User: The target is the HicB-like antitoxin of toxin-antitoxin system domain-containing protein.

Target sequence: METVEKKLHSFTAVFEPAKEGGYVVYVPALPGCATQGNTFEEAQANAKDAIEGYLQTMKDLNEEIAFESEATIISRIPAGV

Starting minibinder: PLSRETRIALKIVENAINKVINDGEGWADSVPLFLQKLAELLGVKLEPMKLDANSPEDIKEAVDALDALREAAKAQQ

Predicted complex (target, then binder):
């Protein structure tokens, strides 16, 4: 039996290695939602906190929560300069 | 009035700074990035900063930056 009054939601997080080590993280579906961490695991935990805080802020402002599209695709596109 | 995205960005950074002040470290890594996003939306340059949640000086710098961005937002309304 599944308790479904609230759906669990997942958001894509993009981790970019920082030159000094660690990661900067951003969340494409939530503009301005970003964080960082000294390790991948720290950055991942910080991203969870940032997403939850972002969503809570939207609730506090009575704004509709922008959920990620079900069909999100991430791809690397080669391009010339 | 400010755009929807700008209102959200402003409230997020307010909440993040308050959380660092009241609860310590949890959001300290996010505050500088939230401030940069708010500045971008307002078209204002903001010097990058770091925030050590245990540094009252860093917290004051973040608060001062938020206050400056609030003034910039008011000037655009």
């Amino acid at each position: 039996m599944e308790t479904v009054e609230k759906k669990l939601h997942s958001f894509t997080a993009v981790f970019e290695p920082a030159k000094e080590g660690g990661y900067v993280v951003y969340v494409p579906a939530l503009p301005g939602c970003a964080t960082q961490g000294n390790t991948f695991e720290e950055a991942q935990a910080n991203a969870k906190d940032a997403i939850e805080g972002y969503l809570q802020t939207m609730k506090d402002l009575n704004e509709e929560i922008a959920f990620e599209s079900e069909a999100t695709i991430i791809s690397r596109i080669p391009a010339g300069v | 009035p400010l755009s929807r995205e700008t209102r959200i960005a402003l409230k997020i950074v307010e909440n993040a700074i308050n959380k660092v002040i009241n609860d310590g470290e949890g959001w300290a890594d996010s505050v500088p990035l939230f401030l940069q996003k708010l500045a971008e939306l307002l078209g204002v340059k903001l010097e990058p900063m770091k925030l050590d949640a245990n540094s009252p000086e860093d917290i004051k710098e973040a608060v001062d930056a938020l206050d400056a961005l609030r003034e910039a937002a008011k000037a655009q309304q």

Reply: All structures and binding outcomes here are computed predictions rather than measurements.

User: The first round changes the binder's R to F at position 4 and E to K at position 5, in helix 1. Which binds more tightly, this variant or the start?

Reply: The start is predicted to. Neither design is placed reliably on the target, so there are no contacts to explain the difference.

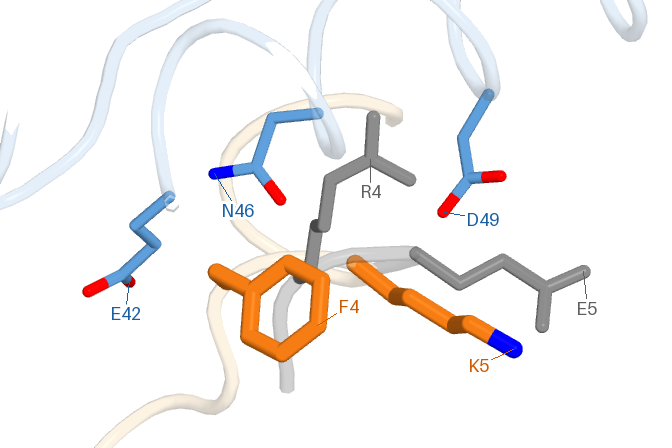
R to F at position 4 and E to K at position 5, with the old binder overlaid on the new pose, old side chains gray, new ones orange, and target E42, N46 and D49 blue. These views use one predicted model apiece and draw its polar contacts as dashes; the text counts only contacts that most of the models share.

User: Identify the impact of S to N at position 30 with L to T at position 33, in helix 2.

Reply: Predicted binding strength decreases. The binder's placement is uncertain before and after, and neither substitution can be singled out.

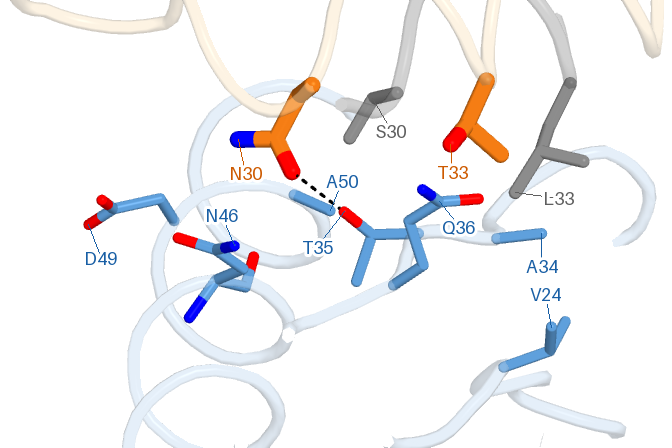
S to N at position 30 and L to T at position 33, with target A34, T35, Q36 and A50.

User: What's the verdict on R to Y at position 4 with K to F at position 11, in helix 1?

Reply: Unfavourable, with weaker binding expected. There is still no dependable pose to interpret, and the start remains the running best.

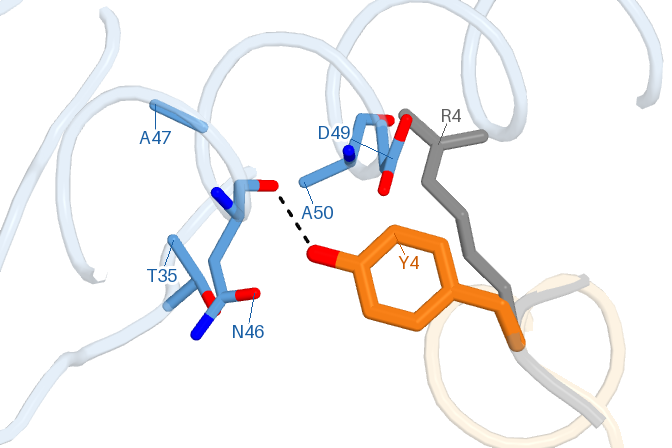
R to Y at position 4, with the old binder overlaid on the new pose and target T35, N46 and D49 shown.

User: Were the binder to carry K to Y at position 37, in helix 2, how would it fare?

Reply: K37 has no contacts that can be trusted. The variant is predicted to bind better and becomes the running best. The binder now has a defined pose, with Y37 against target loop residues P31 and G32. A flat ring plausibly suits this proline and glycine surface better than a flexible, charged lysine.

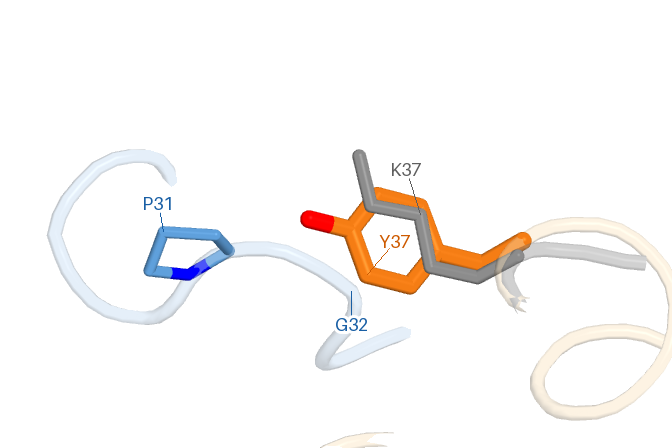
K to Y at position 37, beside target P31 and G32.

User: Binder L33 touches target A34 and T35. Should I expect L to F at position 33 to leave binding intact, or change it?

Reply: Expect a change for the better, and this substitution is carried forward. F33 keeps those contacts and also reaches target V24 and Q36, probably because its ring covers more of the strand surface. Elsewhere, binder D29 gains a hydrogen bond to target Q36, and binder F34 meets target Y54.

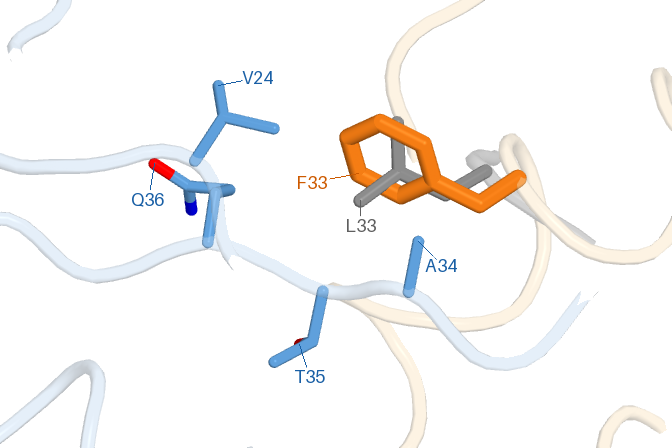
L to F at position 33, with target V24, A34, T35 and Q36.

User: Compare F to N at position 33, replacing that ring, with the running best. Which binds more tightly?

Reply: The running best, by a wide predicted margin. N33 touches target A34 and hydrogen bonds to its backbone and to Q36, but loses V24 and T35. Binder D29 trades its earlier contacts with target Q36 for a backbone hydrogen bond. In this setting, the new polar contacts apparently cannot replace the ring's packing.

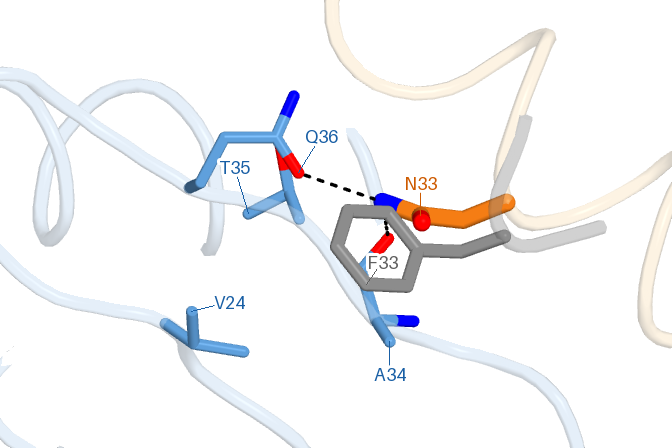
F to N at position 33, with target V24, A34, T35 and Q36.

User: Binder loop residue D29 hydrogen bonds to target Q36 and N46, while F33 lies across the target's strands. Identify the impact of D to Y at position 29 with F to T at position 33.

Reply: Modelled binding strength falls sharply. Y29 rests on target Q36 without either hydrogen bond, and T33 reaches only target A34, although binder W27 picks up target A50. Either loss could contribute, and this round cannot separate them.

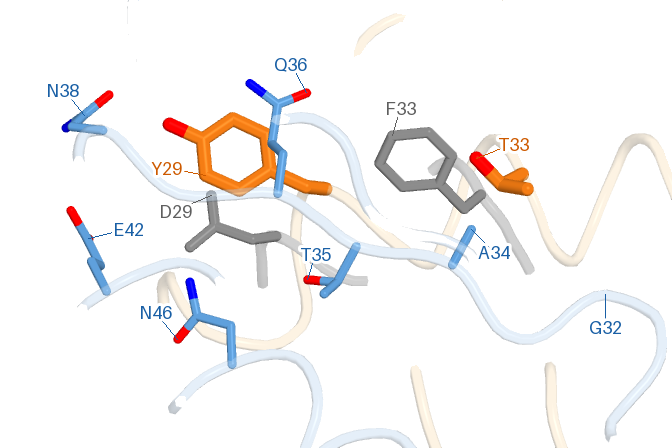
D to Y at position 29 and F to T at position 33, with target A34, Q36, E42 and N46.

User: Binder K11 lies against target T57 and L61. What's the verdict on K to W at position 11 with F to N at position 33?

Reply: Strongly unfavourable, with much weaker predicted binding and no reliable placement on the target. N33 causes a large drop by itself, so this says little about W11.

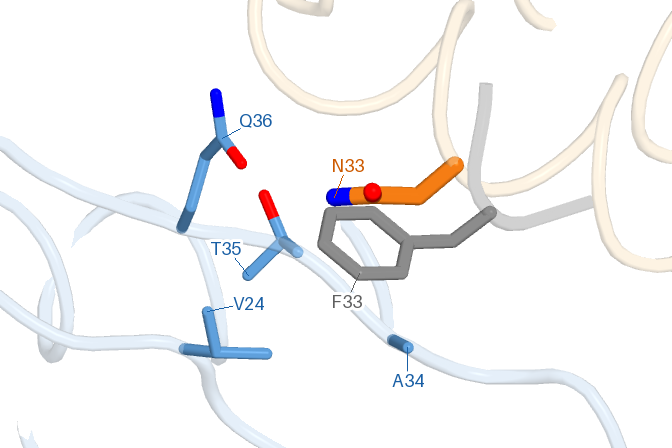
F to N at position 33 in the paired variant, with target V24, A34, T35 and Q36.

User: How would the binder fare with F to Y at position 33, where it covers target V24, A34, T35 and Q36?

Reply: It is predicted to be on par with the running best, which keeps F33. Y33 covers the same residues and hydrogen bonds to target Q36, while binder D29 loses its bond to that residue. The ring seems to do the same job, with one hydrogen bond exchanged for another.

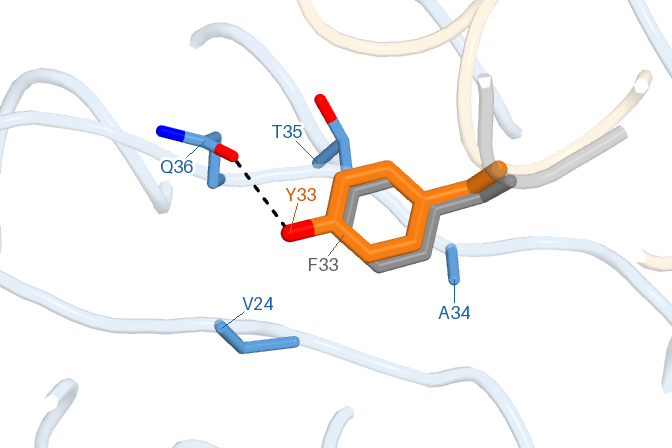
F to Y at position 33, with target V24, A34, T35 and Q36.

User: Binder Y37 rests on target P31 and G32. Should Y to H at position 37 leave binding intact, or change it?

Reply: Leave it intact, according to the prediction, so Y37 stays. H37 touches both residues and hydrogen bonds to the backbone of target P31, while binder F34 loses target C33 and Y54. A smaller ring appears adequate, with the gain and losses perhaps offsetting each other.

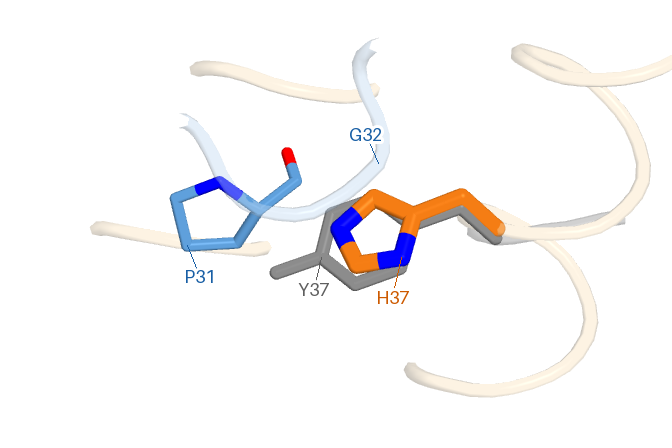
Y to H at position 37, beside target P31 and G32.

User: Binder R4 forms a salt bridge with target E63 and a hydrogen bond to the backbone of E64. Which binds more tightly, R to K at position 4 or the running best?

Reply: Neither; they are computed to be equivalent, and R4 is retained. K4 still touches target E63 but makes neither polar interaction. Those bonds may add little, as often happens when water competes for the same groups.

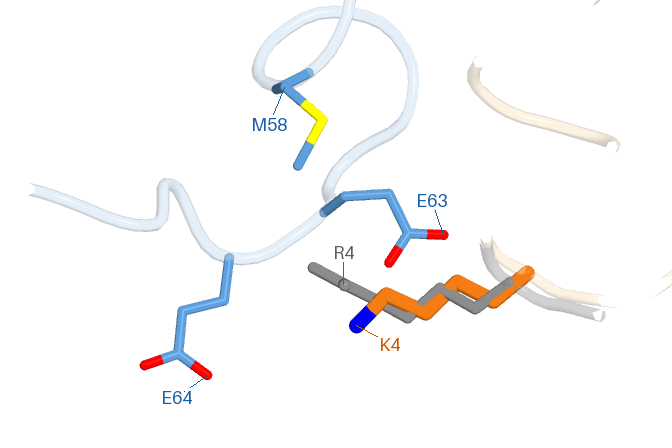
R to K at position 4, with target M58, E63 and E64.

User: Identify the impact of D to L at position 29.

Reply: Binder D29 bonds to target Q36 and N46 but also sits near the negative charge of target E42. Predicted binding strength is essentially unaffected by the substitution, and D29 stays. L29 simply leans on target Q36. Relief from charge repulsion may balance the lost hydrogen bonds.

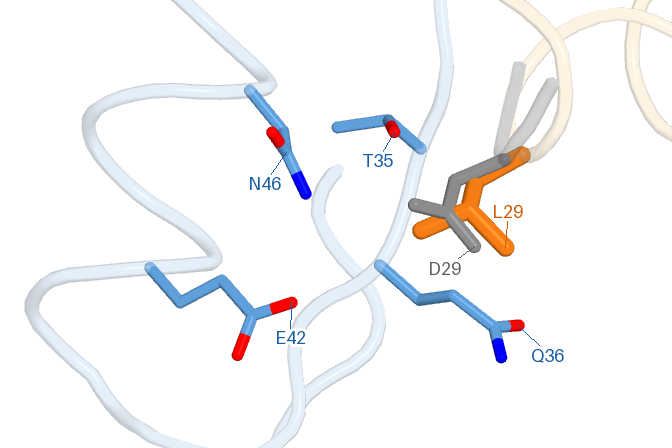
D to L at position 29, with target Q36, E42 and N46.

User: Binder F34, in helix 2, contacts target G32, C33 and Y54. What's the verdict on F to R at position 34?

Reply: Unfavourable, with far weaker binding predicted. R34 hydrogen bonds to the backbone of target A50 but gives up the ring's contacts, and binder S30 loses its bond to target T35. This largely nonpolar patch probably offers poor compensation for taking a charged group out of water.

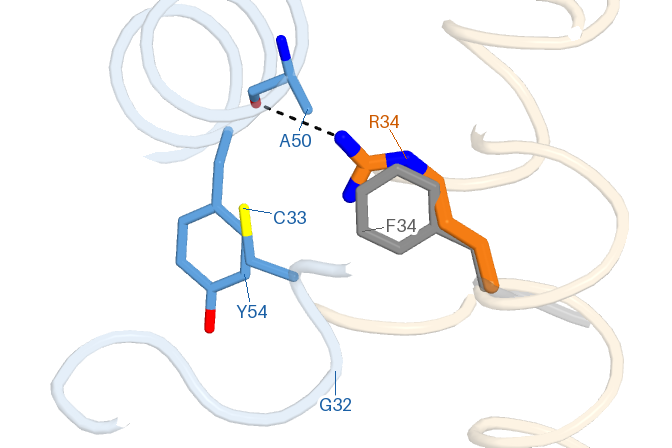
F to R at position 34, with target G32, C33, A50 and Y54.

User: Binder loop residue E25 has no lasting contact with the target. How would E to H at position 25 fare?

Reply: Level with the running best in predicted binding, so it is not adopted. H25 makes no persistent contact either, which likely explains the tolerance. Binder I8 gains a contact with target Y54, without evident benefit.

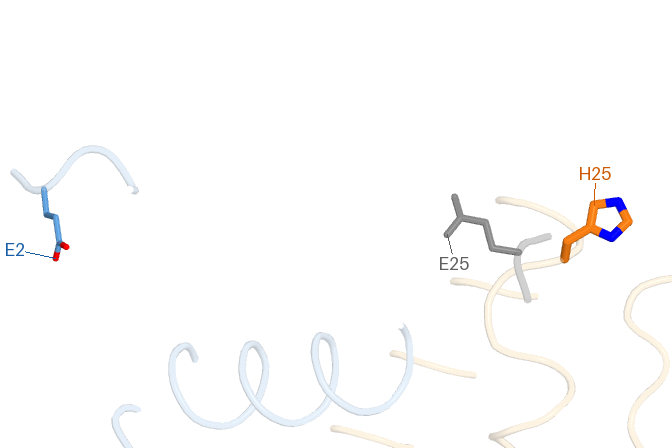
E to H at position 25, with target E2.

User: Binder K19, in helix 1, has no stable target partner, while F33 spans the strands. Should K to E at position 19 with F to I at position 33 leave binding intact, or change it?

Reply: Expect a large change for the worse. E19 also lacks a partner. I33 keeps target A34 and T35 but misses V24 and Q36, and binder F34 loses target Y54. The contacts point toward position 33, though an effect of the charge reversal cannot be excluded.

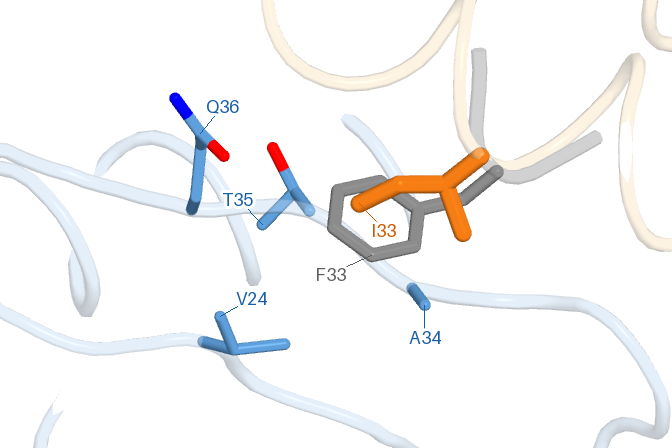
F to I at position 33, with target V24, A34, T35 and Q36.

User: Binder loop residue W27 touches target G53, and binder S30 hydrogen bonds to target T35. Compare W to M at position 27 plus S to T at position 30 with the running best. Which binds more tightly?

Reply: The variant, by a large predicted margin, and it becomes the running best. M27 lies against target D49 and A50. T30 keeps the hydrogen bond and adds packing against target T35 and A50. Flexible methionine and threonine's extra methyl group may fit more closely around A50, but neither can take the credit alone.

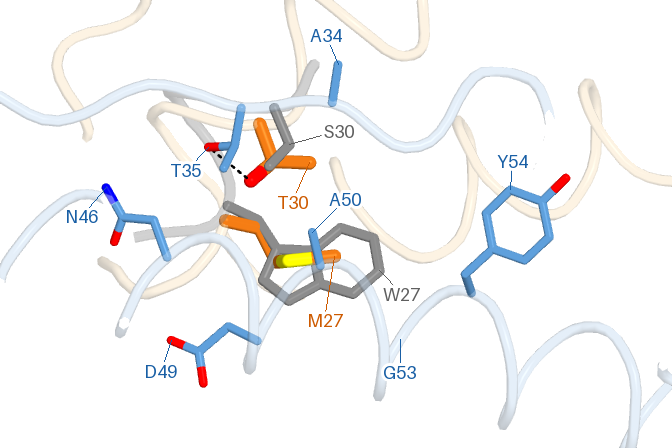
W to M at position 27 and S to T at position 30, with target T35, D49, A50 and G53.

User: In helix 1, binder I8 touches target M58, L61 and E63, and binder I12 touches target Y54 and T57. Identify the impact of I to H at position 8 with I to W at position 12.

Reply: Computed binding strength decreases greatly. H8 contacts target Y54, T57, M58 and L61, bonding to the Y54 backbone, and W12 adds target G32. Meanwhile, binder R4 loses its bond to target E64, and binder R7 its salt bridge with target E63. The added polarity and bulk may shift the helix unfavourably.

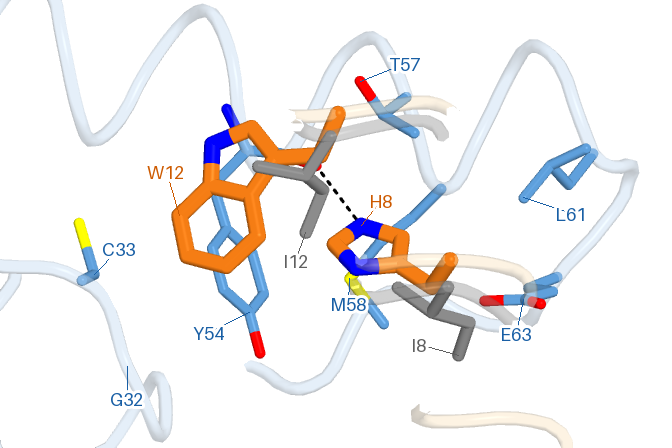
I to H at position 8 and I to W at position 12, with target G32, Y54, T57, M58 and L61.

User: With I12 on the target's helix and F33 on its strands, what's the verdict on I to Q at position 12 with F to S at position 33?

Reply: Neutral. Predicted binding is about the same, and the running best stands. Q12 still touches target Y54 and T57, adding hydrogen bonds to T57 and the Y54 backbone. S33 touches only target A34, binder F34 loses target G32 and Y54, and binder D29 gains a backbone hydrogen bond to target T35.

The ring at 33 is therefore not always required. The new bonds may compensate, or M27 and T30 may make the interface more tolerant, but the contacts do not settle this.

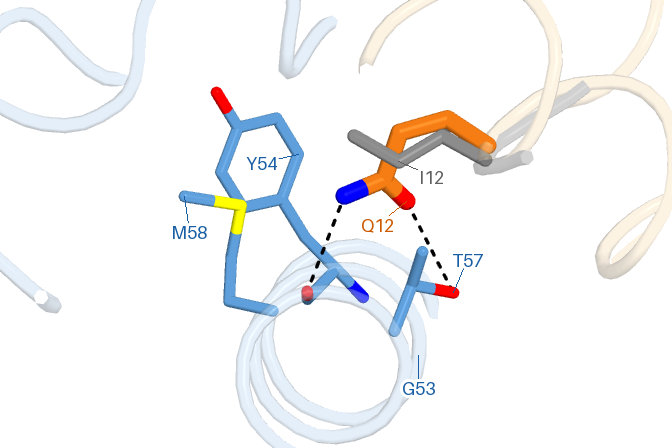
I to Q at position 12, with target Y54 and T57.

User: Binder T30 bonds to target T35 and touches A50. How would T to L at position 30 fare?

Reply: Far worse than the running best, as modelled. L30 keeps target A50 but loses T35 entirely, and binder M27 comes away from A50. Leucine has no hydroxyl for the hydrogen bond and is probably too bulky here.

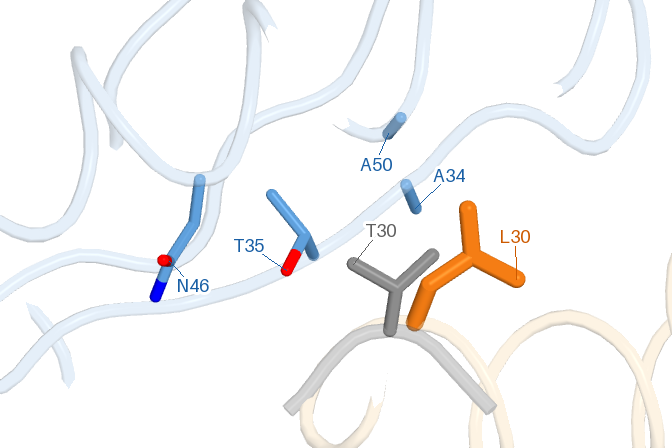
T to L at position 30, with target T35 and A50.

User: Which design is best overall, and what does this target want from a binder?

Reply: The best combines W to M at position 27, S to T at position 30, L to F at position 33 and K to Y at position 37. It is predicted to bind far better than the start, with a confidently modelled interface.

Final sequence: PLSRETRIALKIVENAINKVINDGEGMADTVPFFLQYLAELLGVKLEPMKLDANSPEDIKEAVDALDALREAAKAQQ

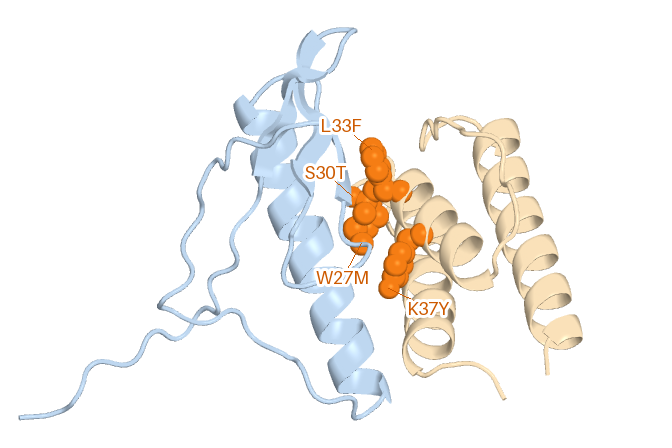
The whole final complex, with the target pale blue, the binder pale orange and side chains that differ from the start as orange spheres.

The predictions favor aromatic side chains along binder helix 2: F or Y at 33 over target V24 and A34 through Q36, F at 34 against target G32, C33 and Y54, and Y or H at 37 on target P31 and G32. They also favor a small hydroxyl-bearing residue at 30 to bond with target T35, with T30 and M27 together packing around target A50.

On binder helix 1, the favored design keeps I8 and I12 against the target helix that carries Y54, T57, M58 and L61. The binder tolerates K at 4, H at 25 and L at 29, so not every salt bridge or hydrogen bond appears essential.

The predictions argue against R at 34, L at 30, and H at 8 combined with W at 12. Removing the ring at 33 is usually costly too, the exception being S33 alongside Q12 in a binder that already has M27 and T30.